# Mutational analysis of a minibinder against a bacterial TPM domain-containing protein

Target, a bacterial TPM domain-containing protein: MKLFLFFFSLGLLPFPLQAGENPRVRNLRDLPAFRVLVEHLTPDARQAGISEEAIESQVRANFRKFLPHISLEEREGPSIYIRIVLHKRKAEDLYYGMIGLSIDRPVMVLSSKGDFPTLSQVWERTAVFSGRDPLLGVFEILARLLNQLIEDLKAANPPPR

Starting binder: SKEELEEQKTVLEFLIEDGKEVLEKVEGEDKRKLERIIEMLKAMLVTVERMLKGGDPWSFQFDHEDFREKIEGAIEFIRKLQ

All structures and mutational effects described here are computed, and none comes from experiment.

## 1. E7A and E65Q

In the starting binder, E7 on helix 1 lies against target V128 and F129 and hydrogen-bonds to S130, while E65 on helix 3 grazes target E124. Together, E7A and E65Q are predicted to stabilize the complex. This mutant becomes the template, the best design so far and the one on which further mutations are made.

A7 only brushes target V128, and Q65 remains marginal. The glutamate's hydrogen bonds appear dispensable, but the contacts do not explain the gain.

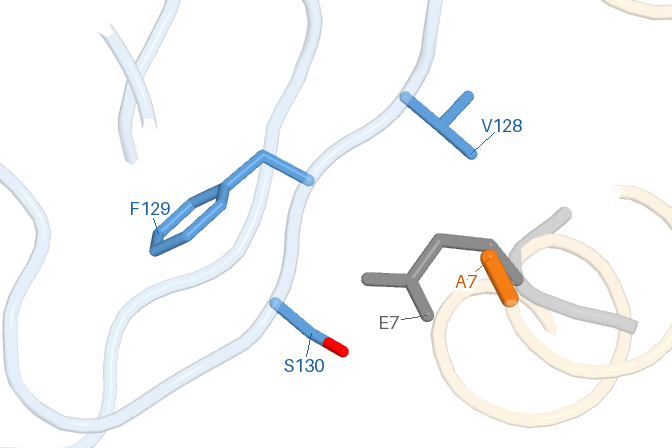
E7A beside target V128, F129 and S130, with the old side chain in gray, the new one in orange and target residues in blue. Here and below, any dashes link polar atoms that lie close in one sampled model; the text goes by what most predictions agree on, which may be fewer bonds.

## 2. F14I and Q65Y

F14I replaces a helix 1 ring that contacts target R89, L94, Y96 and S130, and Q65Y alters the residue near target E124. Predicted binding is essentially unchanged, so the template stays.

I14 keeps all those partners except S130, and Y65 makes no lasting contact. Elsewhere, gains and losses may cancel: binder R79 gains a salt bridge to target D44, for example, while binder D18 loses its hydrogen bond to target Y96.

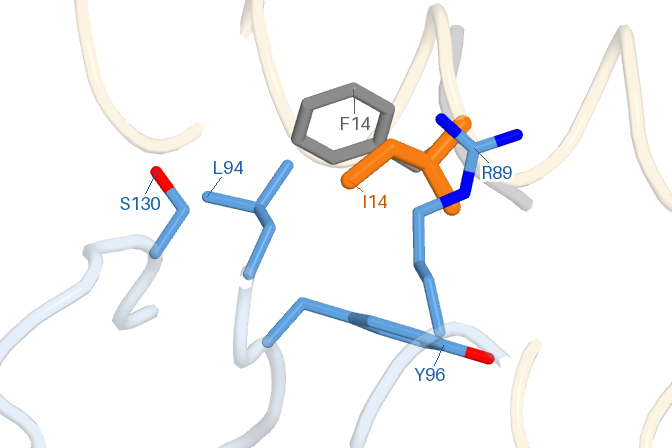
F14I with target R89, L94, Y96 and S130.

## 3. F14R and E76D

F14R replaces the same ring beside target L94 and Y96, while E76D shortens a helix 3 residue resting on target V85. The modelled interaction gets much weaker, and neither mutation is kept.

No reliable binding arrangement emerges. A positive charge probably suits neither the nonpolar patch nor neighboring target R89, although E76D may contribute.

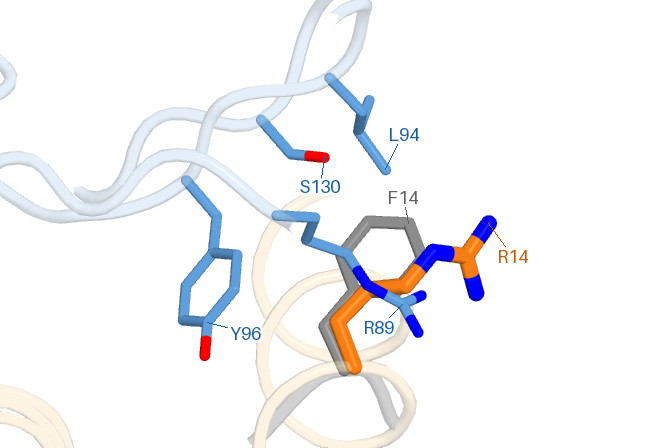
F14R with target R89, L94, Y96 and S130.

## 4. F14L and I71V

F14L puts leucine at that site, and I71V trims a helix 3 residue that has no persistent target contact. The pair is computed to be favorable and enters the template.

L14 lies against target R89, L94 and Y96, and V71 now meets target M98. A better nonpolar fit at either position could account for the gain.

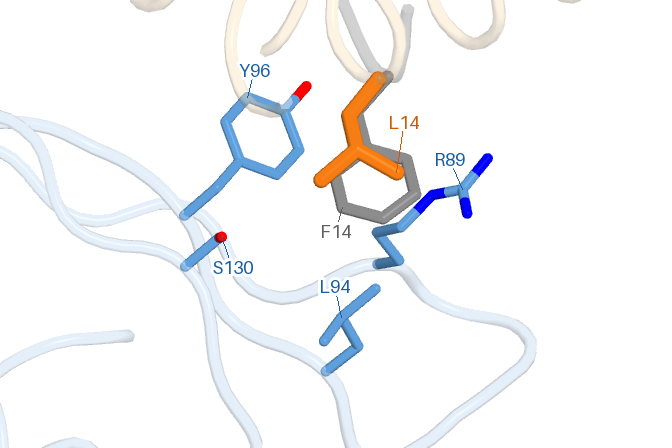
F14L with target R89, L94, Y96 and S130.

## 5. E4P and Q82L

E4P changes a helix 1 residue that skims target T126, A127 and V128. Q82L replaces the binder's terminal glutamine, which hydrogen-bonds to target H87. This mutant is predicted to bind worse and is set aside.

P4 has no lasting contact, and L82 merely grazes target H87. The lost hydrogen bond or proline's poor fit in a helix may be responsible.

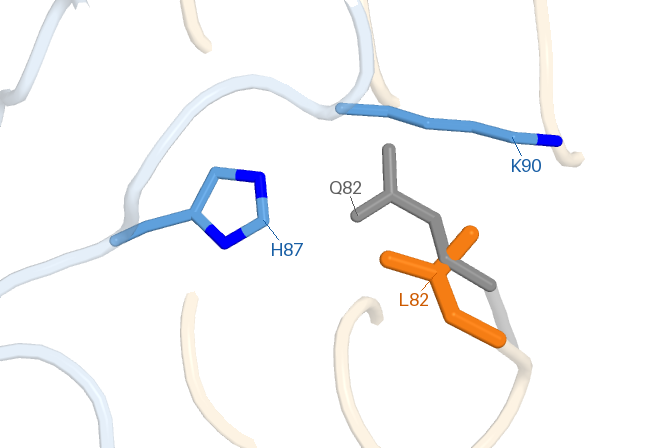
Q82L with target H87 and K90.

## 6. R79A

R79A removes a long, charged helix 3 side chain that rests on target H87. The mutation is predicted to strengthen binding and is carried forward.

A79 still touches target H87, and binder E76 gains packing against target H40. Alanine may preserve the useful contact while favoring the helix and avoiding the cost of ordering a flexible arginine.

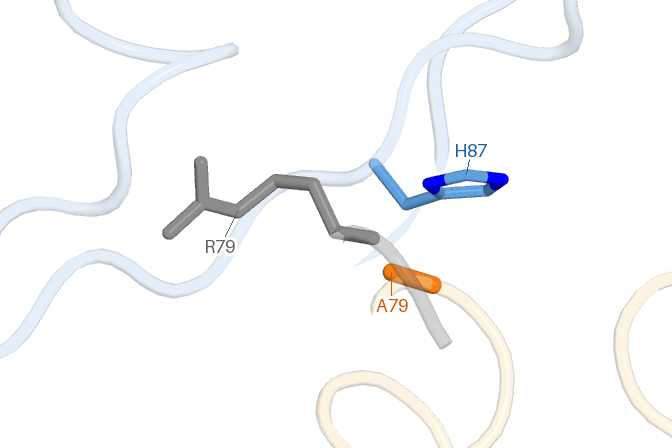
R79A with target H87.

## 7. E4L, Q8M, E17N and E76D

On helix 1, E4L, Q8M and E17N replace residues that respectively graze target T126, lie against V128 and form a salt bridge with R89. E76D shortens a hydrogen-bond partner of target H40. The combination is predicted to destabilize the complex and is dropped.

The binder shifts, bringing L4 onto target F6 and F8, and M8 onto target F8. N17 and D76 hydrogen-bond to the same partners as the old residues contacted, but binder I75 and A79 leave target G97 and H87. The new packing apparently fails to repay these losses and the missing salt bridge.

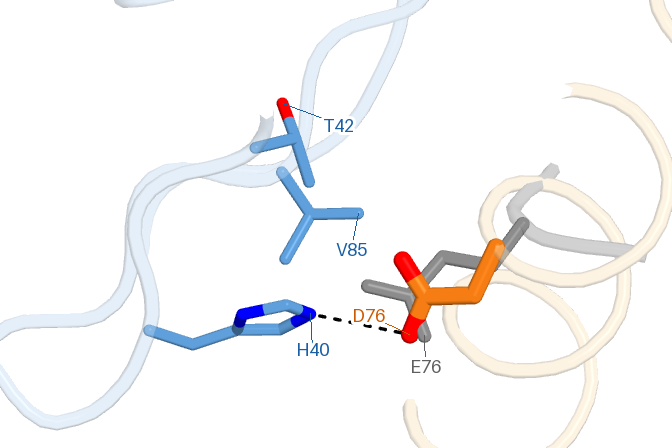
E76D with target H40, T42 and V85.

## 8. F60L and E76L

F60L alters a loop residue with no regular target contact, and E76L removes the glutamate bonded to target H40. The computed effect is about neutral, leaving the template as it is.

L60 stays off the interface, while L76 settles on target V85. This nonpolar contact may offset the lost hydrogen bond.

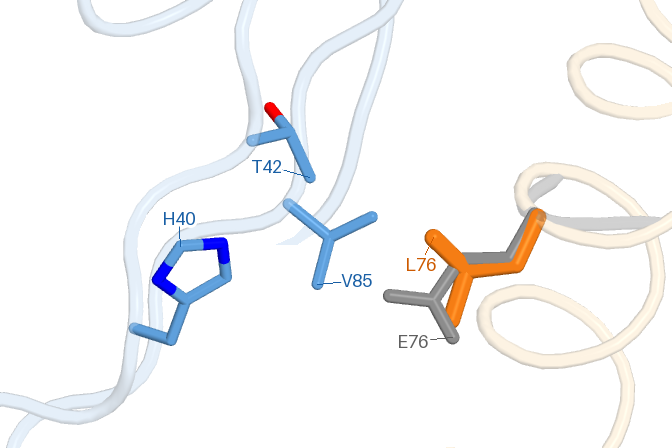
E76L with target H40, T42 and V85.

## 9. Q8L, P57I, S59T and A79V

Q8L and A79V change residues lying against target V128 and H87, respectively, while P57I and S59T fall in a loop outside the interface. The modelled interaction gets weaker, and the template is retained.

L8 and V79 keep the same partners, but packing is lost between binder F67 and target M98 and between binder E76 and target H40. These indirect losses may matter, though no single mutation can be blamed.

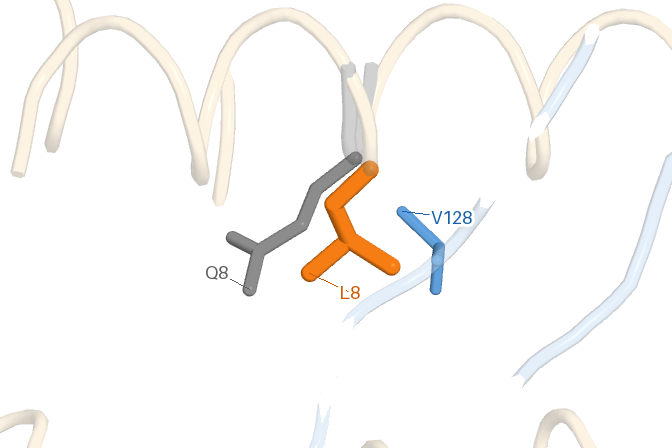
Q8L with target V128.

## 10. E17A, E72L, I75T and Q82A

E17A and E72L remove the salt-bridge partners of target R89 and R83. I75T changes a helix 3 residue seated on target V85 and G97, and Q82A replaces one hydrogen-bonded to target H87 and K90. The set is computed to be strongly unfavorable and is discarded.

L72 lies across target R83, V85 and M98, but T75 retains only V85, and both alanines scarcely reach the target. Losing salt bridges while making a nonpolar contact more polar probably has a cumulative cost.

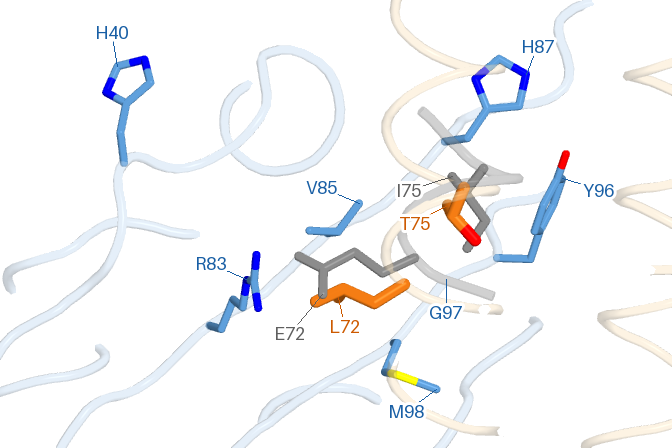
I75T and E72L with target residues including R83, V85, G97 and M98.

## 11. E72Y

E72Y alone replaces the helix 3 glutamate that pairs with target R83 and touches V85. It is predicted to weaken binding, so the template keeps E72.

Y72 covers target R83, V85 and M98 and hydrogen-bonds to the backbone of R83 and G100. Binder E69 takes over the salt bridge, but binder E76 leaves target H40 and approaches the like-charged target E39. That rearrangement may outweigh the ring's added contacts.

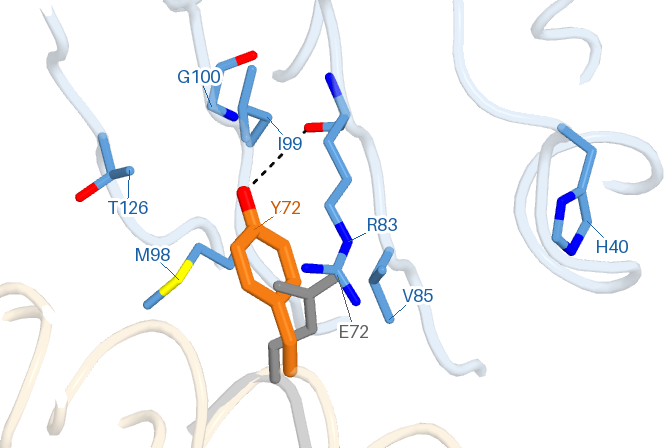
E72Y with target residues including H40, R83, V85, M98 and G100.

## 12. L14V, F60Q, F67H and V71I

L14V shortens the residue against target R89, L94 and Y96. F67H and V71I alter helix 3 contacts with target M98, and F60Q lies in the noncontacting loop. This mutant is predicted to bind far worse and is not adopted.

The binder moves: V14 loses target L94, H67 disengages and I71 switches to target V128. Binder L15 and D18 also lose target Y96. Disrupted packing around both Y96 and M98 of the target is the likely cause.

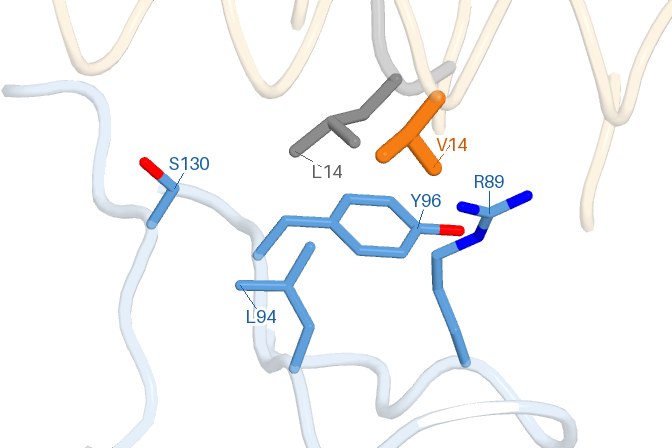
L14V with target R89, L94, Y96 and S130.

## 13. T10I, L14D, D18N and F60Y

L14D and D18N replace helix 1 residues that both engage target R89 and Y96, D18 through a salt bridge and a hydrogen bond. T10I changes a residue skimming target S130, and F60Y changes the loop. The mutations are predicted to destabilize the complex severely, and none is kept.

The binder can no longer be placed with confidence. Burying aspartate against a nonpolar patch is plausibly costly, as is neutralizing D18, but their effects cannot be separated.

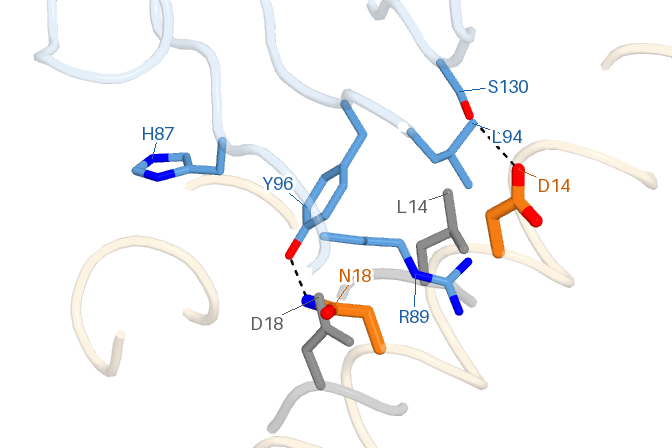
L14D and D18N with target H87, R89, L94, Y96 and S130.

## 14. V11D

V11D changes a helix 1 valine nestled against target Y96 and V128. The modelled interaction gets far weaker, so V11 stays.

No dependable bound arrangement is found. This single mutation suggests that the site needs a nonpolar side chain, since a carboxylate would shed water there with little compensation.

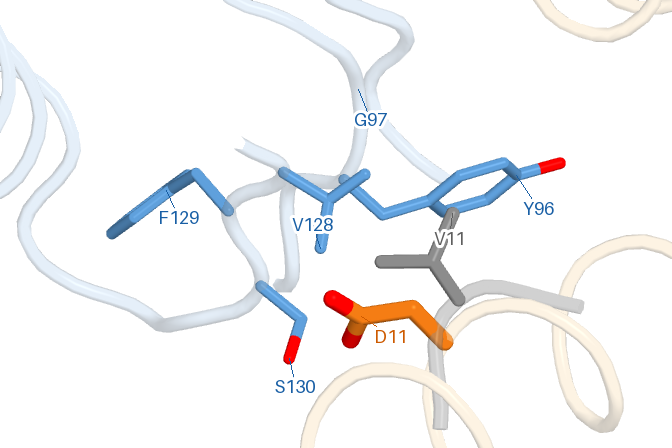
V11D laid onto the template's pose, with target Y96, G97, V128, F129 and S130.

## 15. R68A and E72Y

R68A removes a helix 3 arginine that contacts target M98 and T126 and forms a salt bridge with E124, while lying near the like-charged target R83. E72Y again replaces the glutamate paired with R83. The double mutant is predicted to bind better and becomes the template.

A68 still touches target M98 and T126. Y72 covers target R83, V85 and M98 and hydrogen-bonds to the G100 backbone, while binder E69 and E76 both pair with target R83. Only R68A distinguishes this design from mutant 11, so it is computed to be favorable when Y72 is present. It may relieve charge repulsion or make room for the ring.

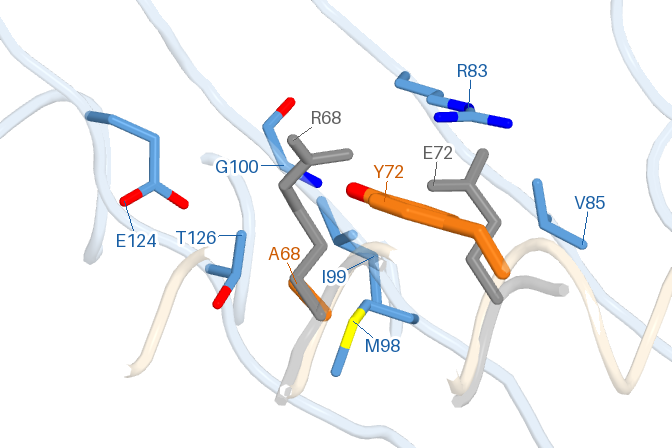
E72Y and R68A with target residues including R83, M98, G100, E124 and T126.

## 16. Q8R and H64D

Q8R alters the residue against target V128, and H64D changes a helix 3 residue grazing target T126. Predicted binding hardly moves, and the template is unchanged.

R8 keeps the contact, D64 remains peripheral, and binder F67 gains target V128. Both mutated positions may be exposed enough to tolerate charge.

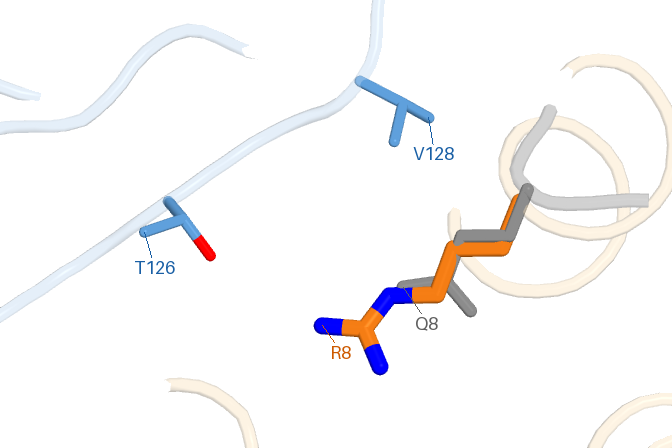
Q8R with target T126 and V128.

## 17. T10R, W58E, F60L and Q82S

T10R changes the residue skimming target S130, W58E and F60L replace loop aromatics outside the interface, and Q82S shortens the hydrogen-bond partner of target H87. Together they are predicted to strengthen binding, and all four join the template.

R10 only brushes target L94 and S130, and S82 only brushes target H87 and K90. Binder A79 regains target H87, but the contacts otherwise offer little explanation.

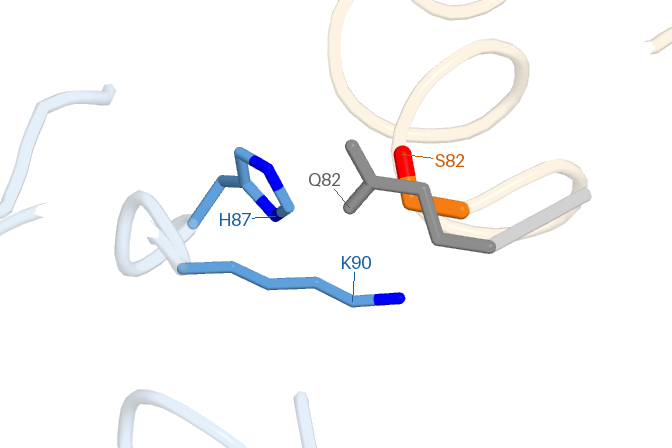
Q82S with target H87 and K90.

## 18. H64D, Q65R, A68V and I75H

H64D and Q65R alter helix 3 residues at the edge of the interface, near target T126 and E124. A68V enlarges the residue on target M98 and T126, and I75H replaces the one on target V85 and G97. This mutant is computed to be highly unfavorable and is rejected.

R65 forms a salt bridge with target E124, V68 keeps its partners, and H75 trades target G97 for H87. However, binder F67 and V71 lose target M98, and binder Q8 loses target V128. The new shapes at positions 68 or 75 may prevent close seating.

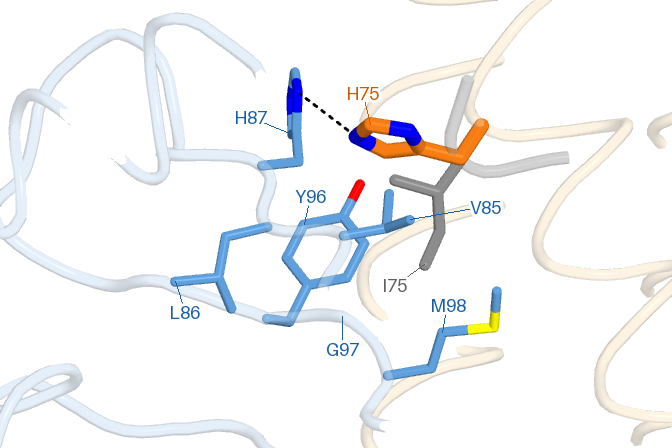
I75H with target residues including V85, H87, G97 and M98.

## Final design

The best design is mutant 17, which is predicted to bind far better than the starting binder. It carries E7A, T10R, F14L, W58E, F60L, E65Q, R68A, I71V, E72Y, R79A and Q82S.

Final sequence: SKEELEAQKRVLELLIEDGKEVLEKVEGEDKRKLERIIEMLKAMLVTVERMLKGGDPESLQFDHQDFAEKVYGAIEFIAKLS

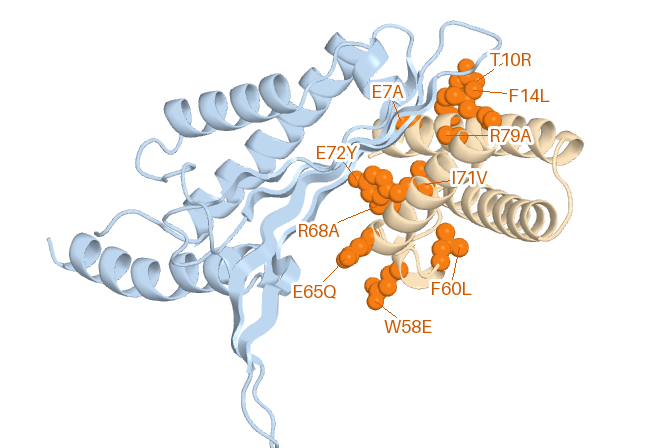
The final complex, with the target in pale blue, the binder in pale orange and side chains that differ from the start as orange spheres.

## What the predictions favor

The predictions favor two helices laying nonpolar side chains across the target's strands, flanked by acidic residues that pair with its arginines. On helix 1, V11, L14 and L15 surround target Y96, with V11 reaching target V128 and L14 reaching target L94. Binder E17 and D18 pair with target R89.

On helix 3, F67 and V71 cover target M98, and I75 sits on target V85 and G97. Alanine is favored over arginine at position 79. Tyrosine at 72 is favored with alanine at 68, a combination in which binder E69 and E76 both pair with target R83.

The clearest thing to avoid is aspartate at binder position 11, and Y72 alongside R68 is also disfavored. Combined mutations further argue against charge at 14, loss of the acids at 17 and 18, and polar residues at 67 or 75. Peripheral positions such as 7, 8 and 64 appear more permissive, provided the central nonpolar packing stays intact.